# Side-chain substitutions in a minibinder against IcaR

A helical surface that mixes nonpolar side chains with acids, bases and amides posed a twofold problem: a binder had to cover hydrophobic area while accommodating polar groups that are costly to remove from water. The surface belonged to IcaR, the HTH-type negative transcriptional regulator of the biofilm operon icaADBC, from Thermodesulfobacteriota. All structures and binding effects described here were computed predictions, not experimental findings.

Target sequence: MIERKRQSAIERKPAILKAFFEVIEKEGFENASVAKVAMKAGVHPSLVIHYFGTKEKMVLELVDEVLATYADLFRRLPKDGPPLERLERLLQLVWSREWHEAASFAVVFSFLALSQRDDEVRKRVRNLYNNYRRYLQVQVCFFAEEGVIRIDDVEAAVEALISLSEGSHYFCRFHIDNGTFDSHCQHMIVAAKRILGVQSPDI

Starting 81-residue minibinder: RLREILDAIEDGEMSPDDALTYLMMVNPPYDRDDDDDDDDYRRIFRAIIDYAEENGLSKEVERFLRFSDPDYRRFYRRRRR

In silico complex, binder last:
């Protein structure tokens, strides 16, 4: 009868989303059946359907969770101290194991693929990238105002930076498997600094 | 998700910096044709922005609004000094 069966609904929705993320990561979206997600989460499939309906609608909530995870990562960045060191911390975050784990390539690629055929997913994914771009524009604008970045066009520099980070993200699995993740991240941070026109004693 | 941010602010669980970071990252797109939550959404958005400005983040808010969709800028009149 048993313990807190009524309150487990509050706990089960996040656990189901975590299971969904993990099944997509391991097997890809097309193989992430409701039955597999339910098994991974330790719940009956009817509960998954009750909370989310279809797995396409479950994707909408997963996109929101990925965004919140990125927001959690960004809020850990220092809000004071030398601007050049703060910029270094931002770049190190974007090219970190924590960043890769927050939204693995398999999950993000699934969002992009679904956006081609589902209008609601497309709107949510467009919002995800617009918010991410705006956050970076705000940060890059600050660093340019402080004089540690020398760029003519914040929007163009951020577009290039996002393209670099997204391209790098697609291939992170190879670098982890080959033991070259750390050196790859260093190369990308150097490239990002060149995109942003950073004046660094090391370069 | 903006409601969750506002609730955390009211409970004292979210700093002004965190609230603004979350607003930047999880702010949904404005949709004028979906009007049933527009007034509630505008109130929540404005409350989060006011919280950040009242706590020393006016320049950060200005940068956010600079790069925001024009409809978001309309939600909040910026005070001149």
């Amino acid at each position: 009868m048993i313990e807190r069966k009524r309150q487990s609904a509050i706990e089960r929705k996040p656990a189901i989303l975590k299971a969904f993320f993990e099944v997509i990561e391991k097997e890809g979206f097309e193989n992430a059946s409701v039955a597999k997600v339910a098994m991974k989460a330790g719940v009956h499939p009817s509960l998954v359907i009750h909370y989310f309906g279809t797995k396409e609608k479950m994707v909408l909530e997963l996109v929101d969770e990925v965004l919140a995870t990125y927001a959690d990562l960004f809020r850990r960045l220092p809000k004071d101290g030398p601007p050049l060191e703060r910029l270094e911390r931002l770049l190190q975050l974007v090219w970190s194991r924590e960043w890769h784990e927050a939204a693995s390539f398999a999950v993000v690629f699934s969002f992009l693929a679904l956006s081609q055929r589902d209008d609601e997913v497309r709107k949510r994914v467009r919002n995800l990238y617009n918010n991410y771009r705006r956050y970076l524009q705000v940060q890059v604008c600050f660093f340019a105002e402080e004089g540690v970045i020398r760029i003519d066009d914040v929007e163009a520099a951020v577009e290039a930076l996002i393209s670099l980070s997204e391209g790098s993200h697609y291939f992170c699995r190879f670098h982890i498997d080959n033991g070259t993740f750390d050196s790859h991240c260093q190369h990308m941070i150097v490239a990002a600094k060149r995109i942003l026109g950073v004046q660094s004693p090391d370069i | 998700r903006l409601r969750e941010i506002l609730d955390a602010i009211e409970d004292g669980e979210m700093s002004p910096d965190d609230a603004l970071t979350y607003l930047m990252m999880v702010n949904p797109p404005y949709d004028r044709d979906d009007d049933d939550d527009d007034d509630d959404y505008r109130r929540i958005f404005r409350a989060i922005i006011d919280y950040a400005e009242e706590n020393g983040l006016s320049k950060e808010v200005e940068r956010f609004l600079r790069f925001s969709d024009p409809d978001y800028r309309r939600f909040y009149r910026r005070r001149r000094r």

Each round modified the best binder so far, termed the template, and was judged against it. Target residues are labelled as belonging to IcaR; all others are the binder's.

## Round 1: Asn27Glu/Phe67Glu

Asn27Glu/Phe67Glu amounted to a large downgrade in predicted binding. Loop residue Asn27 had made a backbone hydrogen bond to IcaR Asn131, and Phe67, in helix 4, had rested against IcaR Gln137, Val138, Cys141 and Val154. The variant could not be placed reliably. A carboxylate plausibly suited that largely nonpolar patch poorly, although neither substitution was isolated.

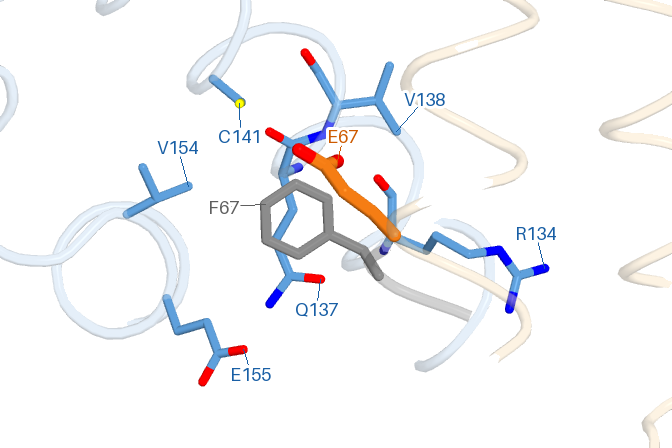
Phe67Glu, overlaid on the earlier pose near IcaR Val138, Cys141 and Val154, with the old side chain gray, the new one orange and target residues blue. The close-ups each come from a single predicted structure, whose polar contacts are dashed; the text follows the consensus of the predictions, so the two can differ.

## Round 2: Thr21Ile/Phe67Ile

Bearing Thr21Ile/Phe67Ile, the binder was predicted to bind about as strongly as the template, which was retained. In helix 2, Ile21 added IcaR Ala71 and Tyr135 to threonine's contacts with IcaR Phe74 and Arg75. However, Ile67 lost IcaR Val154, and Arg1 left IcaR Asp64. Gains and losses may have cancelled.

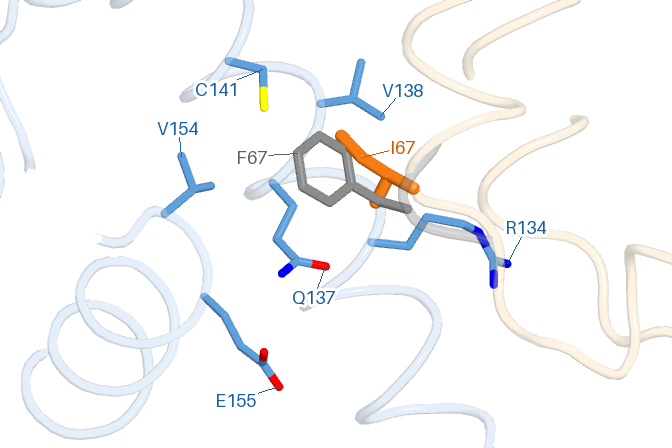
Phe67Ile beside IcaR Gln137, Val138, Cys141 and Val154.

## Round 3: Met25Ile/Val26Ile

For Met25Ile/Val26Ile, computed affinity was similar to the template's, and the pair was not adopted. Position 25, in helix 2, exchanged IcaR Tyr132 for IcaR Leu67 and Tyr70, while position 26 still touched IcaR Leu67. Arg1 lost its salt bridge to IcaR Glu65. Hydrophobic packing appeared to be redistributed without net benefit.

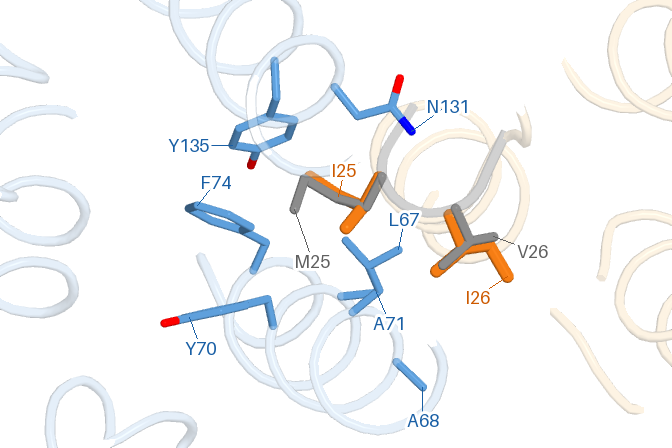
Met25Ile/Val26Ile among IcaR Leu67, Tyr70, Ala71, Phe74 and Tyr135.

## Round 4: Arg1Met/Met24Ile

Arg1Met/Met24Ile represented an upgrade to modelled binding and became the template. Met1 stayed against IcaR Asp64 without arginine's salt bridge to IcaR Glu65. Ile24, in helix 2, kept IcaR Tyr135, but both it and Phe67 lost IcaR Val138. These losses did not explain the improvement.

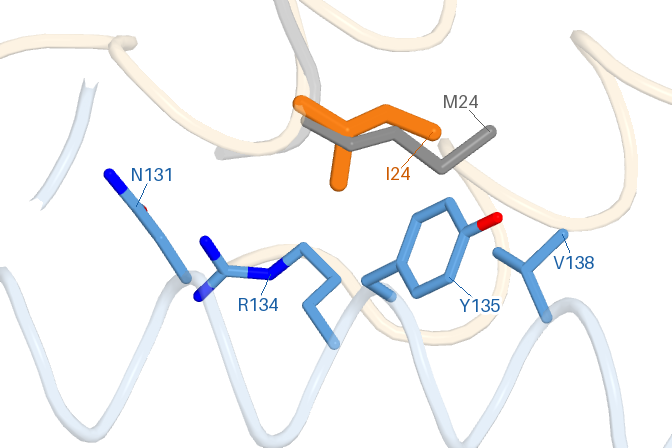
Met24Ile near IcaR Arg134, Tyr135 and Val138.

## Round 5: Tyr22Asn/Phe67Met

With Tyr22Asn/Phe67Met, the binder was expected to bind far less strongly. Tyr22, in helix 2, had lain against IcaR Ala71, Asp72 and Arg75, hydrogen-bonding to the charged pair, while Phe67 had covered the patch around IcaR Cys141. No dependable binding mode emerged, perhaps because both helices lost a broad aromatic surface.

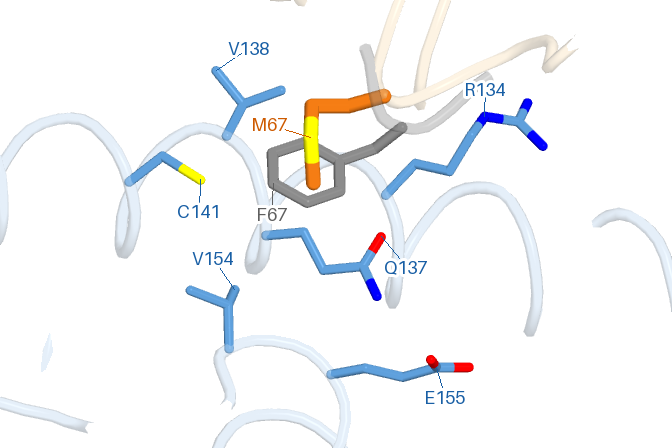
Phe67Met facing IcaR Gln137, Cys141 and Val154.

## Round 6: Ser68Ala

The Ser68Ala variant had lower predicted affinity than the template. Serine and alanine alike only grazed IcaR Arg134, so the contacts offered no explanation. The hydroxyl may have helped shape the binder's own loop.

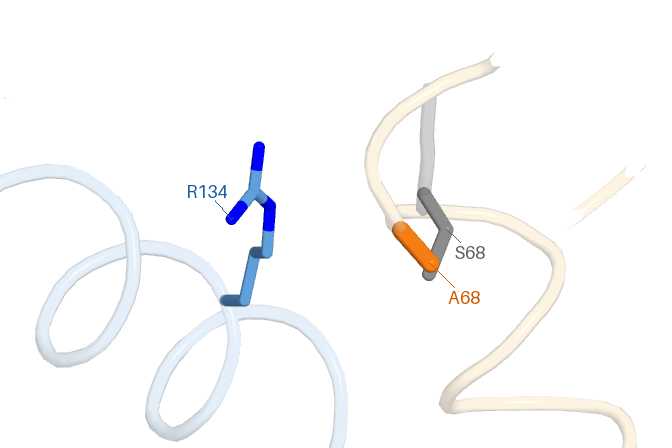
Ser68Ala next to IcaR Arg134.

## Round 7: Tyr22Arg/Asp31Asn

Tyr22Arg/Asp31Asn was a severe setback for computed binding. Arg22 replaced tyrosine's packing and hydrogen bonds with a salt bridge to IcaR Asp72, but brought positive charge close to IcaR Arg75. Loop position 31 lost its salt bridge to IcaR Lys123, and Phe67 its backbone hydrogen bond to IcaR Arg134. Repulsion and lost contacts probably outweighed the new ion pair.

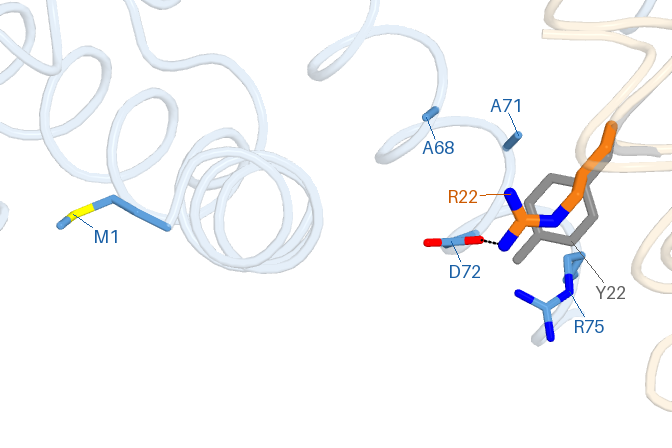
Tyr22Arg beside IcaR Ala71, Asp72 and Arg75.

## Round 8: Arg63Gln

Carrying Arg63Gln, the binder was predicted to bind far more weakly. Arg63, in helix 4, had lain along IcaR Val138, Cys141 and Phe142 and formed a salt bridge with IcaR Glu145. The variant had no trustworthy pose, suggesting that the shorter, neutral glutamine could not replace this combination of reach and charge.

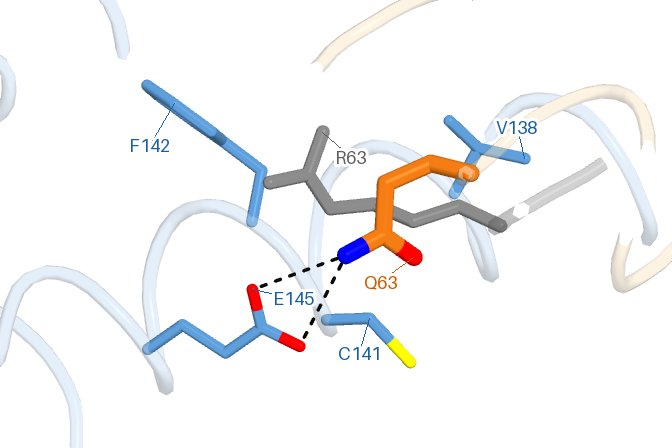
Arg63Gln with IcaR Val138, Cys141, Phe142 and Glu145.

## Round 9: Tyr22Phe

For Tyr22Phe, modelled affinity resembled the template's, and tyrosine was kept. Phenylalanine gave up the hydrogen bonds but preserved packing against IcaR Ala71, Asp72 and Arg75, while Met25 gained IcaR Tyr70. The ring therefore seemed more important than its hydroxyl.

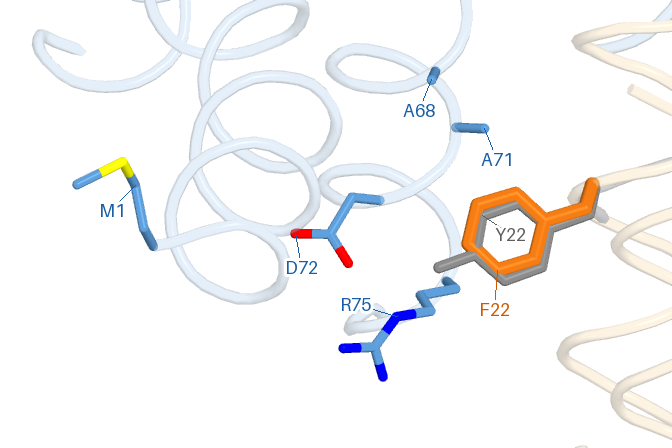
Tyr22Phe alongside IcaR Ala71, Asp72 and Arg75.

## Round 10: Phe67Ile

Phe67Ile alone was a downgrade to predicted binding. Isoleucine picked up IcaR Val138 but lost IcaR Val154 and Glu155, along with the backbone hydrogen bond to IcaR Arg134. The shorter, branched side chain apparently could not span the patch.

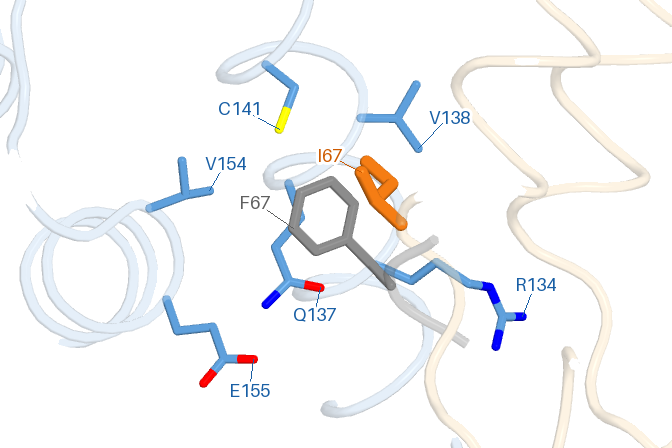
Phe67Ile near IcaR Arg134, Val138, Val154 and Glu155.

## Round 11: Asn27Phe/Phe67Trp

Bearing Asn27Phe/Phe67Trp, the binder was expected to bind less strongly. Backbone hydrogen bonding at position 27 moved from IcaR Asn127 and Asn131 to IcaR Arg134. Trp67 kept phenylalanine's packing partners and added IcaR Val138, but lost its bond to IcaR Arg134, while Ile24 gained one. Either bulkier residue might have driven this rearrangement.

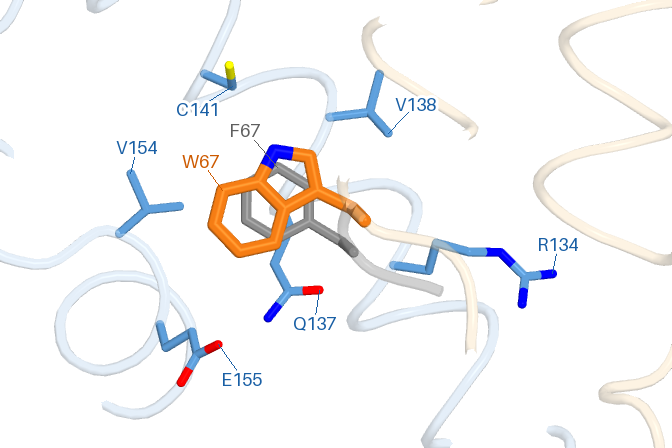
Phe67Trp among IcaR Gln137, Val138, Cys141 and Val154.

## Round 12: Asp17Glu/Pro29Ser

Variant Asp17Glu/Pro29Ser had far lower computed affinity than the template. Asp17, in helix 2, had touched IcaR Lys79, and Pro29 had met IcaR Lys123 and Asn127. The variant's placement was uncertain. Removing proline may have loosened the loop, but the longer acid could also have contributed.

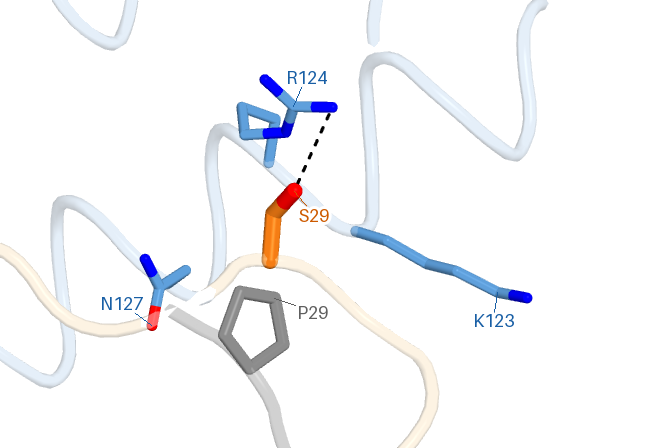
Pro29Ser near IcaR Lys123, Arg124 and Asn127.

## Round 13: Asp18Trp/Phe64Tyr

Asp18Trp/Phe64Tyr brought a large loss of modelled binding. Asp18, in helix 2, had formed a salt bridge with IcaR Arg75, and Phe64, in helix 4, had leaned on IcaR Arg134. No convincing complex was obtained. Replacing a charge partner with a bulky indole was a plausible but unisolated cause.

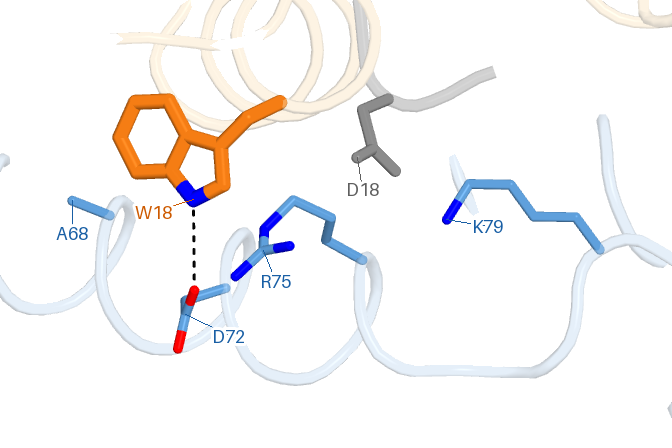
Asp18Trp beside IcaR Asp72, Arg75 and Lys79.

## Round 14: Met1Ile

With Met1Ile, the binder was predicted to hold IcaR less tightly. Met1 had reached IcaR Asp64, whereas isoleucine made no persistent contact. A flexible, unbranched chain may have reached more easily from the terminus.

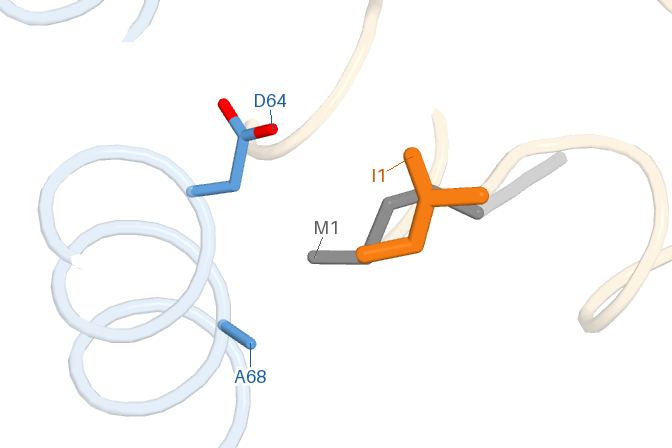
Met1Ile with IcaR Asp64 and Ala68.

## Round 15: Val26Leu/Phe64Tyr

For Val26Leu/Phe64Tyr, computed affinity was higher, and both substitutions entered the template. In helix 2, Leu26 settled against IcaR Leu67, Ala68 and Ala71, which valine had only brushed. Tyr64 kept IcaR Arg134 and added IcaR Val138. Met25 gained IcaR Tyr70, although Tyr22 lost packing against IcaR Asp72. Fuller nonpolar coverage probably helped, but neither substitution could be credited alone. Tolerance of Tyr64 here also implicated Trp18 in round 13.

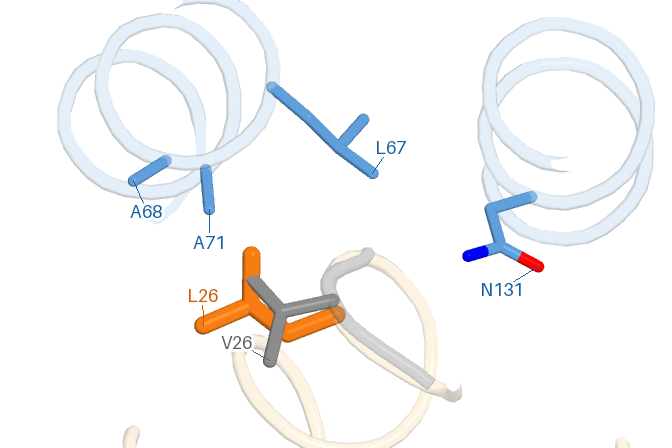
Val26Leu facing IcaR Leu67, Ala68, Ala71 and Asn131.

## Round 16: Ile9Val

Ile9Val was an upgrade to predicted binding and was carried forward. Neither residue at this helix 1 position made lasting contact with the target. Elsewhere, Met1, Tyr22 and Phe67 gained packing against IcaR Ala68, Asp72 and Val138, respectively, while Pro29, Tyr64 and Phe67 lost it against IcaR Lys123, Arg134 and Glu155. This exchange left the gain unexplained; altered packing within the binder was one possibility.

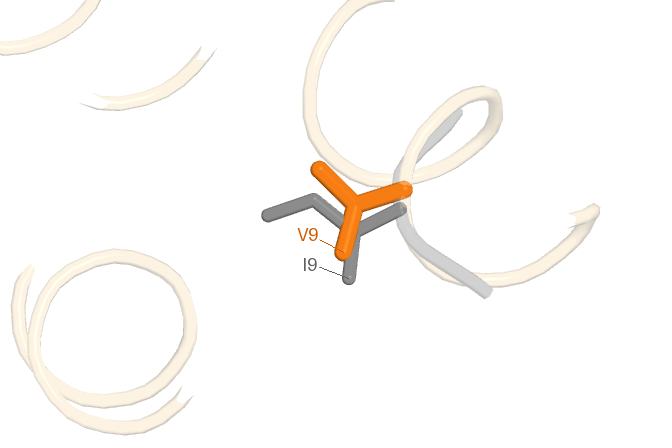
Ile9Val, with no target residue close enough to be drawn.

## Round 17: Asn27Ser/Asp69Thr

Carrying Asn27Ser/Asp69Thr, the binder was expected to bind much less strongly. Ser27 preserved the backbone hydrogen bonds, and loop position 69 still only skimmed IcaR Arg134. That arginine regained Tyr64 but lost its backbone hydrogen bond with Phe67. Such modest shifts did not account for so large a decline.

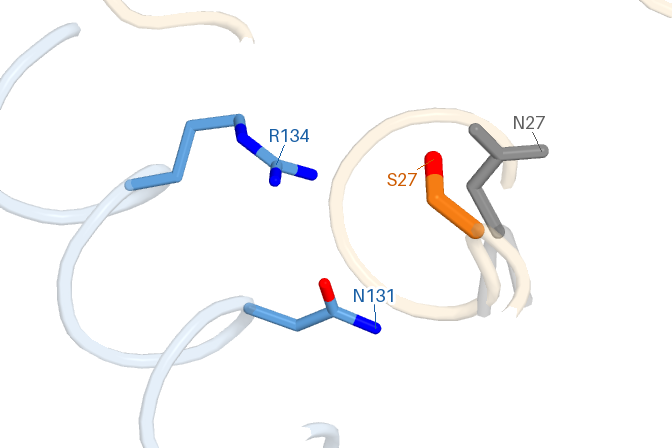
Asn27Ser near IcaR Asn131 and Arg134.

## Round 18: Asp17Gln/Asp50Arg

Variant Asp17Gln/Asp50Arg had lower modelled affinity than the template. Gln17 still touched IcaR Lys79, and position 50, in helix 3, remained without a stable target contact. Pro29 and Tyr64 gained packing, while Met1 and Phe67 lost some. Removing negative charge beside the lysine may have mattered, as may the charge reversal.

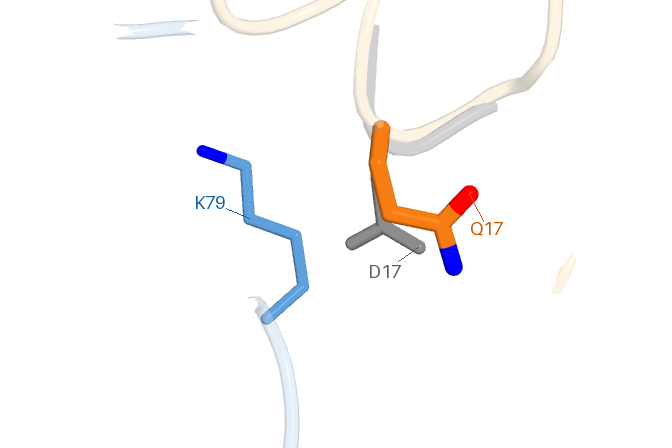
Asp17Gln beside IcaR Lys79.

## The resulting design and the preferences of IcaR

The best design, reached in round 16, combined Arg1Met/Ile9Val/Met24Ile/Val26Leu/Phe64Tyr. It was predicted to bind far better than the starting binder, through a confidently modelled interface.

Final sequence: MLREILDAVEDGEMSPDDALTYLIMLNPPYDRDDDDDDDDYRRIFRAIIDYAEENGLSKEVERYLRFSDPDYRRFYRRRRR

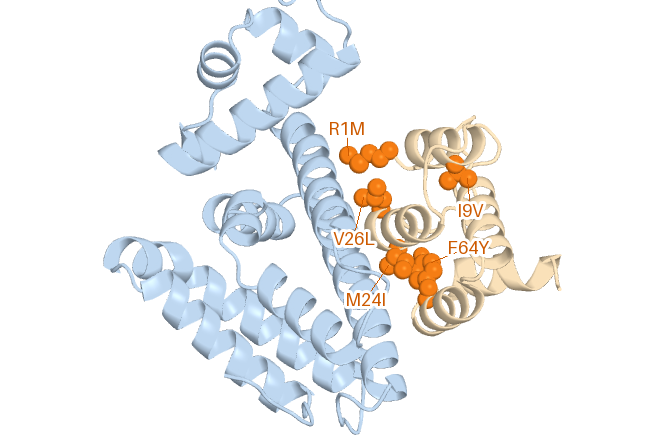
The final complex, with IcaR pale blue, the binder pale orange and side chains that differ from the start as orange spheres.

The predictions favored a nonpolar centre flanked by complementary charges. On helix 2, this meant hydrophobic residues at positions 24 to 26, covering IcaR Leu67, Ala71, Phe74 and Tyr135, and an aromatic ring, tyrosine or phenylalanine, at position 22. On helix 4, they favored arginine at position 63, paired with IcaR Glu145, and phenylalanine at position 67, reaching IcaR Val154, with tyrosine accommodated at position 64. Methionine was preferred to isoleucine at position 1, and valine to isoleucine at position 9. Aspartates 17 and 18, facing IcaR Lys79 and Arg75, and loop residues Asn27 and Pro29 appeared worth preserving, although that evidence came only from paired substitutions.

The predictions disfavored glutamine at position 63, isoleucine at 67 and alanine at 68. Less directly, they argued against an acid at position 67, a cation at 22 and a bulky ring at 18.